A binder for this site had to meet two kinds of chemistry at once. The surface, mostly helix with a short stretch of strand, mixes long charged side chains, which are costly to strip of water, with nonpolar ones, which favor burial. It belongs to a RelE/ParE family toxin of a type II toxin-antitoxin system from Bilophila, and the binder was a nanobody of 126 residues. Every structure and outcome here was predicted by a model, and none has been tested experimentally.

Target sequence, possibly a single domain of the toxin: MSADQYYKVNWLRLALRDMREIATYIAQDSPKAGKAVVERIWQEGQRLCSLADRGRPGRVPGTRELVLDGLPYFLAYRVKGRTVQILRVIHTSRQWPLQ

Starting nanobody: QVQLVESGGGSVQAGGSLRLSCAASGNISSIKAMGWFRQAPGKEREGVAALITGSGSTYYADSVKGRFTVSLDNAKNTVYLQMNSLKPEDTALYYCAASLNDPEVLFTYPFIYQYWGQGTQVTVSA

Backbone model:
Amino acid sequence: MSADQYYKVNWLRLALRDMREIATYIAQDSPKAGKAVVERIWQEGQRLCSLADRGRPGRVPGTRELVLDGLPYFLAYRVKGRTVQILRVIHTSRQWPLQ
Amino acid sequence: QVQLVESGGGSVQAGGSLRLSCAASGNISSIKAMGWFRQAPGKEREGVAALITGSGSTYYADSVKGRFTVSLDNAKNTVYLQMNSLKPEDTALYYCAASLNDPEVLFTYPFIYQYWGQGTQVTVSA
């Protein structure tokens, strides 16, 4: 196992709060589904530690976007040095960038 | 790597108090948060409390607010959970956990924490 190209993944506060809002919204119908979706989003974001270029160039200059396969969300992130900074977790139907 | 060792569990009558300890060792400079979880037989593991190591901010589950207090002794790299006014419902195996991330509002989600202790049993009799 090699760590040569490993990035630290840092979830910014707004991204964590986005995930809490997603969990809360889904939990109205199914608490287990809310947990599972948020855990899946977390796992996909953590994988950017070795796949930082996986996302497409983002709508906001200097950012990238990772569409989460099978989920209606994408991650907005940027790479600074050896750190992937996850900025937001956004529903694919929502207007981005926000006003 | 980080190792976490809990202690201080035991049996107590309802209304009593216990203080749990969690000693952290290894590469602890990277830890952003320490948390306490508990698991009763047949139930899911649930988040109890957390402390952010840099700011000292604390978070509590509603079920323990006002009764439990989490604190940190930086000199000993030890986090404590002071449990007062214990109820039979608090009976569980209590785990210490550590995260490389500030979990903030997600402090109750186990998947945020990368390191776990082996657990210490707390039993509260009626």

Residues are numbered sequentially along each chain, not by an antibody scheme. The nanobody initially met the toxin through its CDR3 loop, where all the mutations below lay. Each variant was made from the best design so far and compared with it.

## Y109N

The nanobody's Y109 rested against the toxin's K35 and was shortened to asparagine. The result was a large predicted loss, and the complex could no longer be modelled with confidence. An aromatic ring can lie along the hydrocarbon stem of a lysine, which a small amide probably could not do.

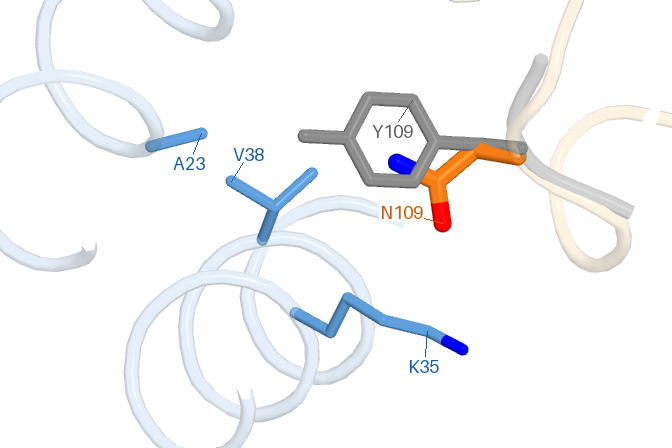
Y109N near the toxin's A23, K35 and V38, with the old side chain in gray, the new one in orange and target residues in blue. Only one of the repeated predictions is pictured each time, with dashes for its possible hydrogen bonds; the text goes by what most predictions agree on, which may be fewer bonds.

## E104L and V105Q

E104 formed salt bridges with the toxin's R13 and R17, while V105 lay against R17 and R20. With leucine and glutamine in their places, the variant was expected to be a weaker binder. L104 touched R13 and L16, and Q105 kept only R20. Losing the charge pairs was a plausible cause, though either mutation could have contributed.

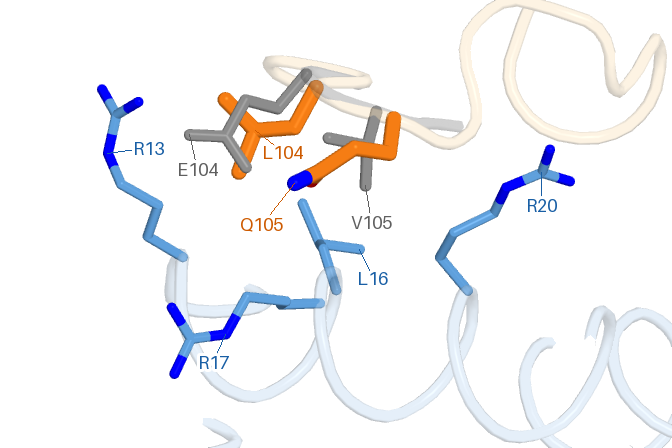
E104L and V105Q beside the toxin's R13, L16, R17 and R20.

## Y109L

Leucine replaced the tyrosine that leaned on the toxin's K35. This brought a large predicted loss and left the binding orientation uncertain. Since both asparagine and leucine fell short, the position seemed to need something particular to tyrosine, such as its reach, ring or hydroxyl.

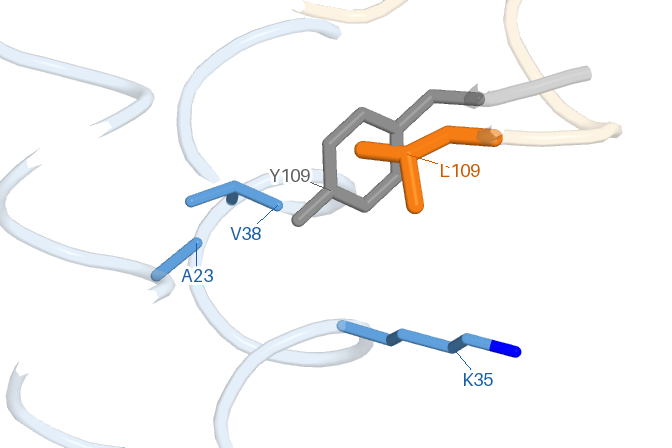
Y109L with the toxin's A23, K35 and V38.

## N101W and V105W

Tryptophan replaced both N101, which touched the toxin's W42, and V105, which touched R17 and R20. The variant was expected to be a much weaker binder, and no reliable complex emerged. Two bulky rings may have crowded the loop, but the pair could not show which mattered more.

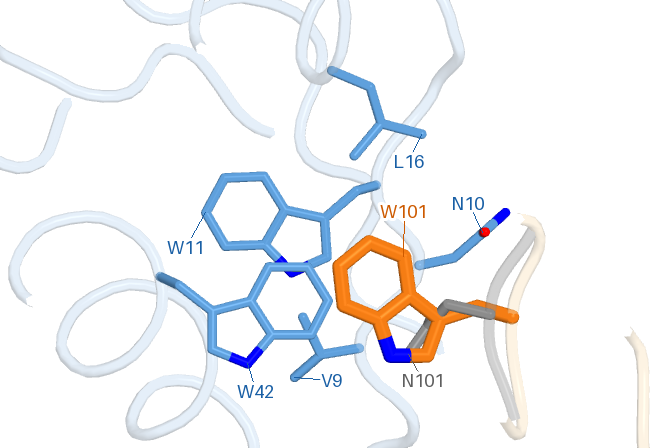
N101W near the toxin's V9, N10, W11, L16 and W42, with the variant laid onto the earlier design's pose.

## L106Y and F111M

L106 nestled against the toxin's L16, M19 and R20. F111 covered V38, E39 and W42, and its backbone hydrogen-bonded to W42. Changing them to tyrosine and methionine gave a large predicted loss, with no dependable placement of the nanobody. Reshaping two broad nonpolar contacts together probably spoiled the fit.

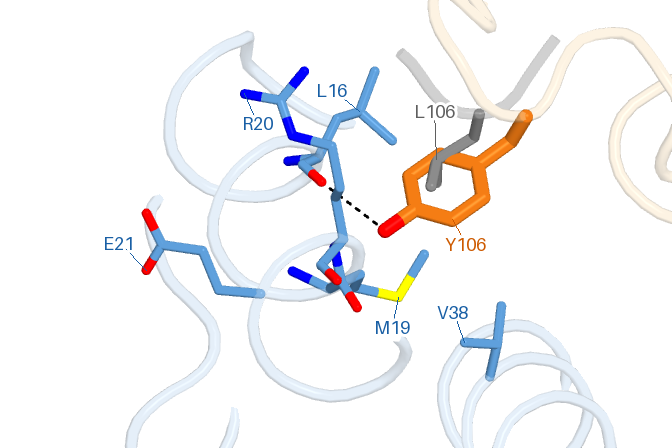
L106Y among the toxin's L16, M19, R20, E21 and V38.

## V105D

Aspartate took the place of V105, next to the toxin's R17 and R20. The predicted loss was large, and the model could not settle on a complex. An acid beside two arginines looks attractive, but valine probably lay against their hydrocarbon stems, where a short carboxylate could lose water without reaching the charged tips.

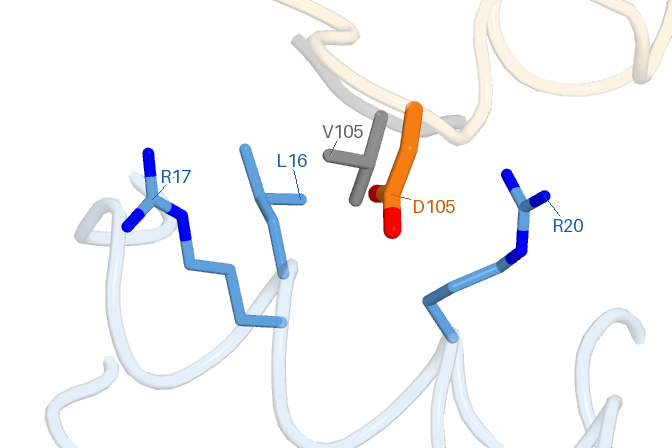
V105D by the toxin's L16, R17 and R20, with the variant laid onto the earlier design's pose.

## D102N and E104R

D102 formed a salt bridge with the toxin's R13, and E104 with both R13 and R17. This variant neutralized the first acid and reversed the charge of the second. It was expected to be a far weaker binder and had no trustworthy docked structure. Together the mutations likely turned attraction to the arginines into repulsion.

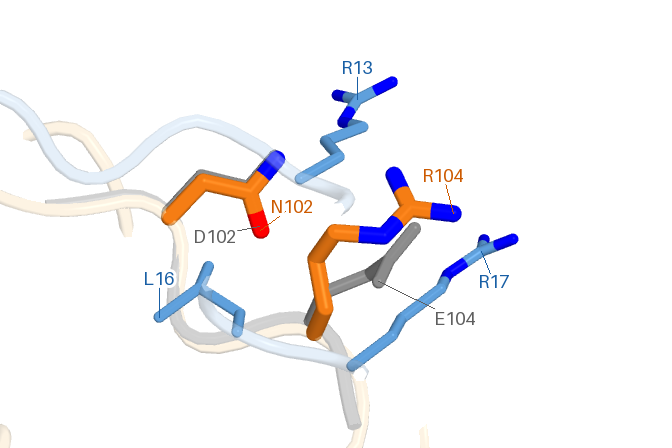
D102N and E104R facing the toxin's R13, L16 and R17, with the variant laid onto the earlier design's pose.

## D102A and V105P

Alanine replaced D102, the partner of the toxin's R13, and proline replaced V105, which met R17 and R20. A predicted loss followed. A102 only grazed the toxin's L16, while P105 contacted L16, R17 and R20. The nanobody's E104 lost its packing against R13 and its salt bridge to R17, and L106 lost touch with L16, suggesting that the loop had shifted.

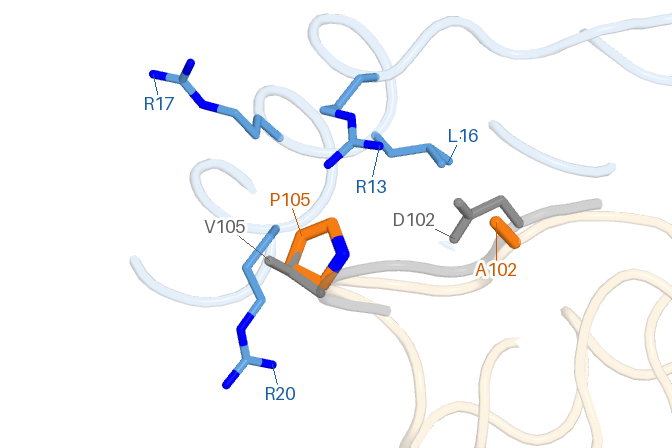
D102A and V105P with the toxin's R13, L16, R17 and R20.

## D102M

Here D102, with its salt bridge to the toxin's R13, was changed alone, to methionine. The variant was expected to be a weaker binder. M102 merely brushed the toxin's L16. E104 picked up contact with L16 but gave up its packing against R13 and its salt bridge to R17. The aspartate therefore seemed both to pair with an arginine and to help position the neighboring acid.

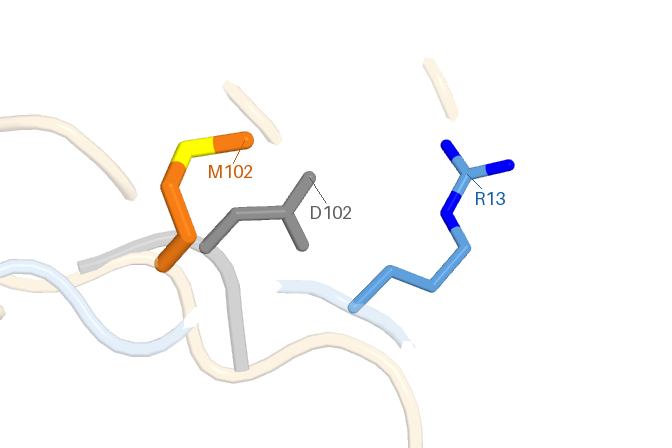
D102M next to the toxin's R13.

## V105W

V105, against the toxin's R17 and R20, became tryptophan with no accompanying mutation. The outcome was a predicted loss. W105 hydrogen-bonded to the backbone of the toxin's L16 and reached M19, R20, A23 and V38. However, E104 shifted toward L16, losing its R13 packing and R17 salt bridge, and L106 came away from L16. The big ring apparently made its contacts at its neighbors' expense. Because this loss was milder than with both tryptophans, N101W had probably added to that earlier damage.

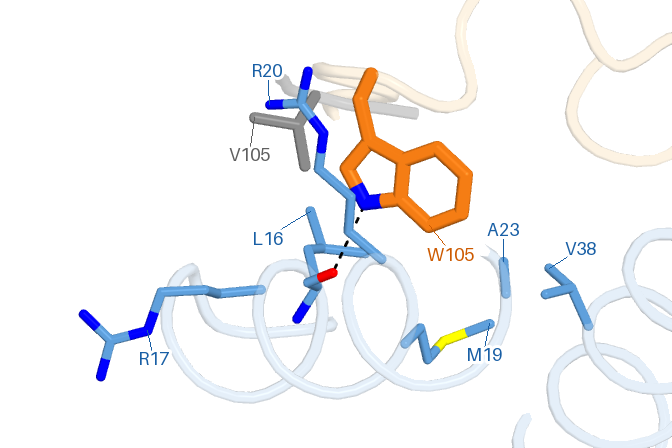
V105W among the toxin's L16, R17, M19, R20, A23 and V38.

## I112N

I112 sat against the toxin's W42 and was changed to asparagine. The variant was expected to be a much weaker binder, and its position on the toxin was unresolved. The two side chains are similar in size, so the likely problem was placing a polar amide where the indole favored a nonpolar partner.

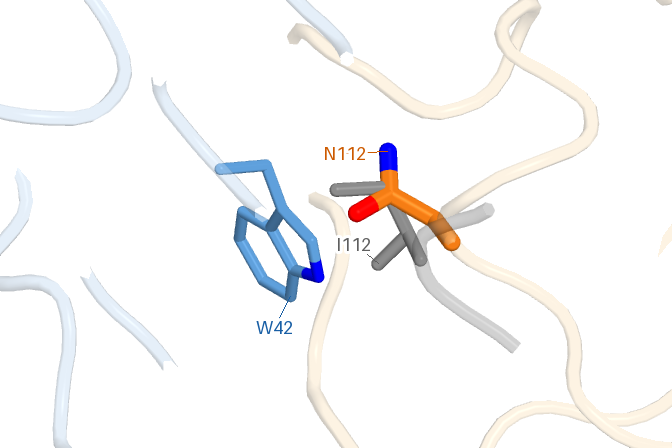
I112N beside the toxin's W42.

## F111M

Methionine alone replaced F111, which spanned the toxin's V38, E39 and W42. This was a predicted loss. M111 touched the same three residues and the nanobody's Y109 gained contact with V38, but the backbone hydrogen bond to W42 disappeared. A flexible chain probably filled the space less well than a flat ring. The larger loss with L106Y added suggested that tyrosine at 106 was also unfavorable.

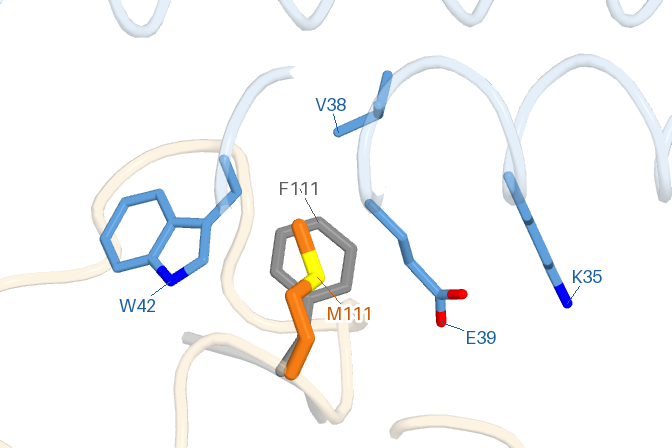
F111M against the toxin's K35, V38, E39 and W42.

## P103V

P103, in only glancing contact with the toxin's L16, became valine. Predicted binding was essentially unchanged, and the starting nanobody remained the best design so far. V103 was just as peripheral, so the position seemed to contribute little directly.

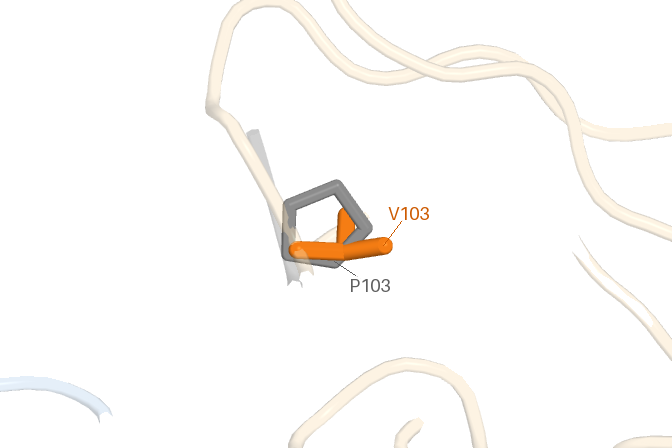
P103V, with no target residue close enough to be drawn.

## P110H

P110 had no consistent contact with the toxin and was changed to histidine. The variant was expected to be a stronger binder and became the best design so far. H110 made only light contact with the toxin's K35 and E39, too little to explain the result. A polar ring may have suited these charged neighbors, or removing proline may have relaxed the loop.

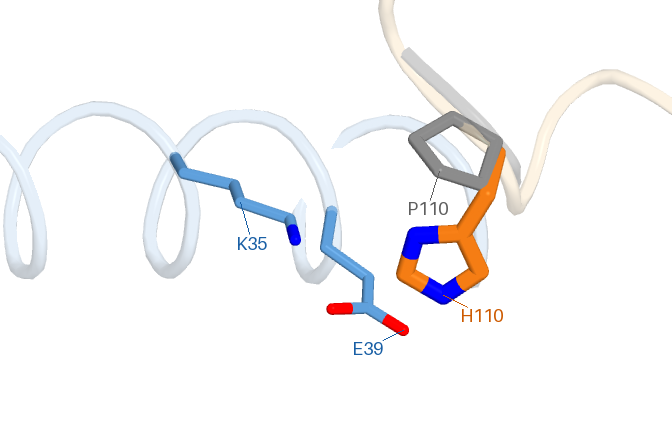
P110H near the toxin's K35 and E39.

## H110P and F111S

H110, at the fringe of the toxin's K35 and E39, reverted to proline, while F111, lying across V38, E39 and W42, became serine. There was a large predicted loss and no convincing complex. This variant was simply the starting nanobody with F111S, and that nanobody had docked with proline at 110. The loss of docking therefore pointed to serine, probably too small and polar to cover the patch.

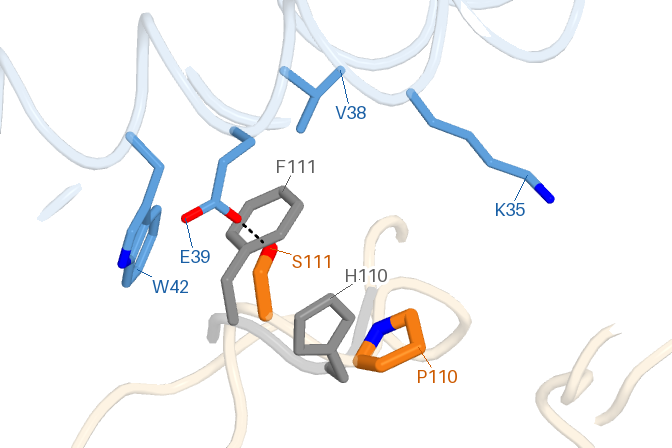
H110P and F111S with the toxin's K35, V38, E39 and W42.

## N101M and T108E

In the best design so far, N101 touched the toxin's W42 and hydrogen-bonded to the backbone of V9, while T108 had no lasting contact. Methionine and glutamate at these positions produced a predicted gain, and both were carried forward. M101 lay against the toxin's W11, L16 and W42, E108 formed a salt bridge with R20, and the nanobody's Y109 also settled against R20. Either the longer reach at 101 or the new charge pair could have been responsible.

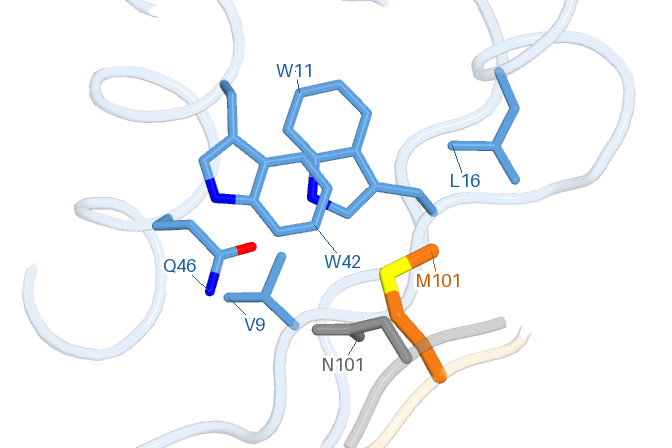
N101M among the toxin's V9, W11, L16, W42 and Q46.

## L106F and Y109L

Phenylalanine replaced L106, which met the toxin's L16, M19 and R20. Leucine replaced Y109, which by now touched K35 and R20 and hydrogen-bonded to the latter. The variant was expected to be a far weaker binder, with no well-defined binding mode. Y109L alone had done the same to the starting nanobody, so little could be inferred about L106F.

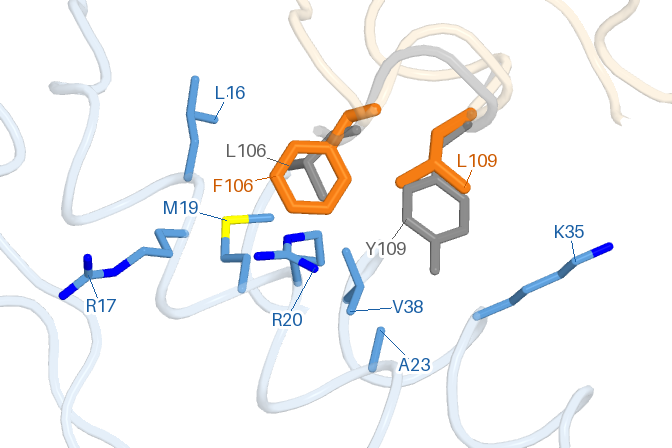
L106F and Y109L with the toxin's L16, R17, M19, R20, A23, K35 and V38.

## V105T and L106T

V105 touched the toxin's R17 and R20, with a backbone hydrogen bond to R20, and L106 touched L16, M19 and R20. Making both threonine led to a large predicted loss, and the docking became unreliable. Threonine resembles valine in shape but carries a hydroxyl, and it is shorter than leucine, so the pair probably eroded the nonpolar contact with this helix.

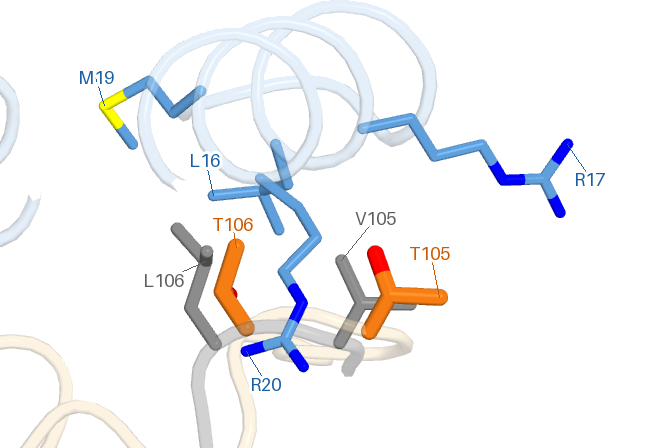
V105T and L106T beside the toxin's L16, R17, M19 and R20.

## M101Q and I112P

M101, against the toxin's W11, L16 and W42, became glutamine, and I112, against W42, became proline. The variant was expected to be a stronger binder, and both mutations were kept. Q101 lay against the toxin's W11 and hydrogen-bonded to its backbone, while P112 preserved the W42 contact. The nanobody's V105 gained the toxin's L16, and Y109 traded packing against R20 for V38. The framework residue E44 lost a salt bridge to the toxin's K32. Glutamine may have combined methionine's reach with a bond to the strand, and proline, nonpolar unlike asparagine, may have stiffened the loop. Their contributions could not be separated.

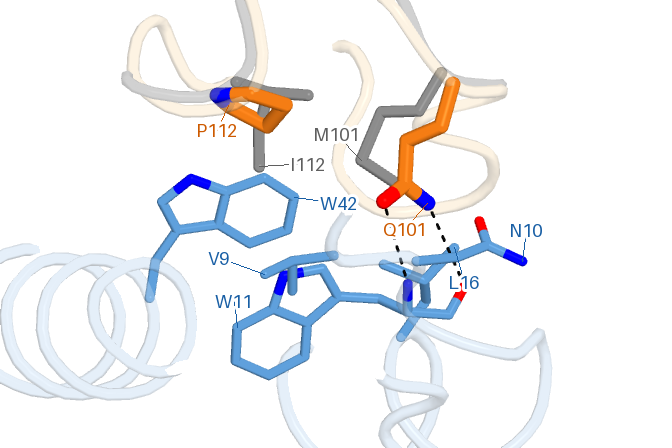
M101Q and I112P near the toxin's V9, N10, W11, L16 and W42.

## The resulting design

That variant was the best overall, carrying N101Q, T108E, P110H and I112P relative to the start.

Final nanobody: QVQLVESGGGSVQAGGSLRLSCAASGNISSIKAMGWFRQAPGKEREGVAALITGSGSTYYADSVKGRFTVSLDNAKNTVYLQMNSLKPEDTALYYCAASLQDPEVLFEYHFPYQYWGQGTQVTVSA

It was expected to be a much stronger binder than the starting design, and its interface was modelled with confidence. H110 now hydrogen-bonded to the toxin's E39, and the nanobody's E44 paired with K35. The earlier salt bridges from D102 and E108 were not among its contacts, leaving their final roles uncertain.

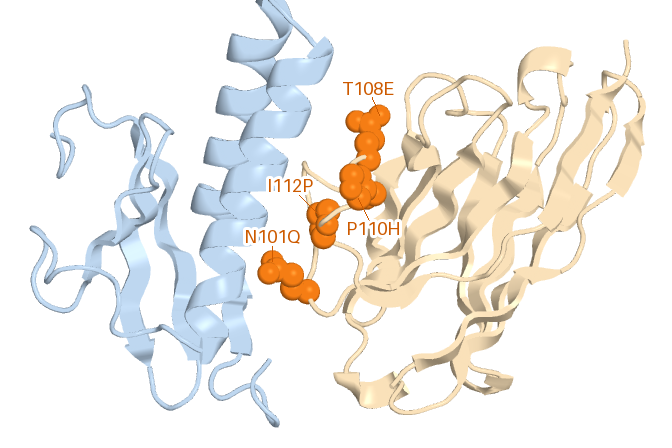
The whole final complex, with the toxin in pale blue, the nanobody in pale orange and the side chains that differ from the start as orange spheres.

The predictions favored a binder with a close-fitting nonpolar core. That meant valine at 105 and leucine at 106 against the toxin's L16, M19 and arginine stems, tyrosine at 109 between R20, K35 and V38, phenylalanine at 111 over V38, E39 and W42, and a compact nonpolar residue at 112 against W42. Around this core, they favored acids at 102 and 104 near the toxin's R13 and R17, and histidine at 110 near E39. Glutamine at 101, reaching the toxin's W11 backbone, and glutamate at 108 were also retained, though each arrived with another mutation.

The predictions argued against small polar residues in the core, against removing the rings at 109 and 111, and against neutralizing or reversing the acidic pair. They also disfavored bulk that unsettled neighboring contacts, and an acid at 105, however close the toxin's arginines lay.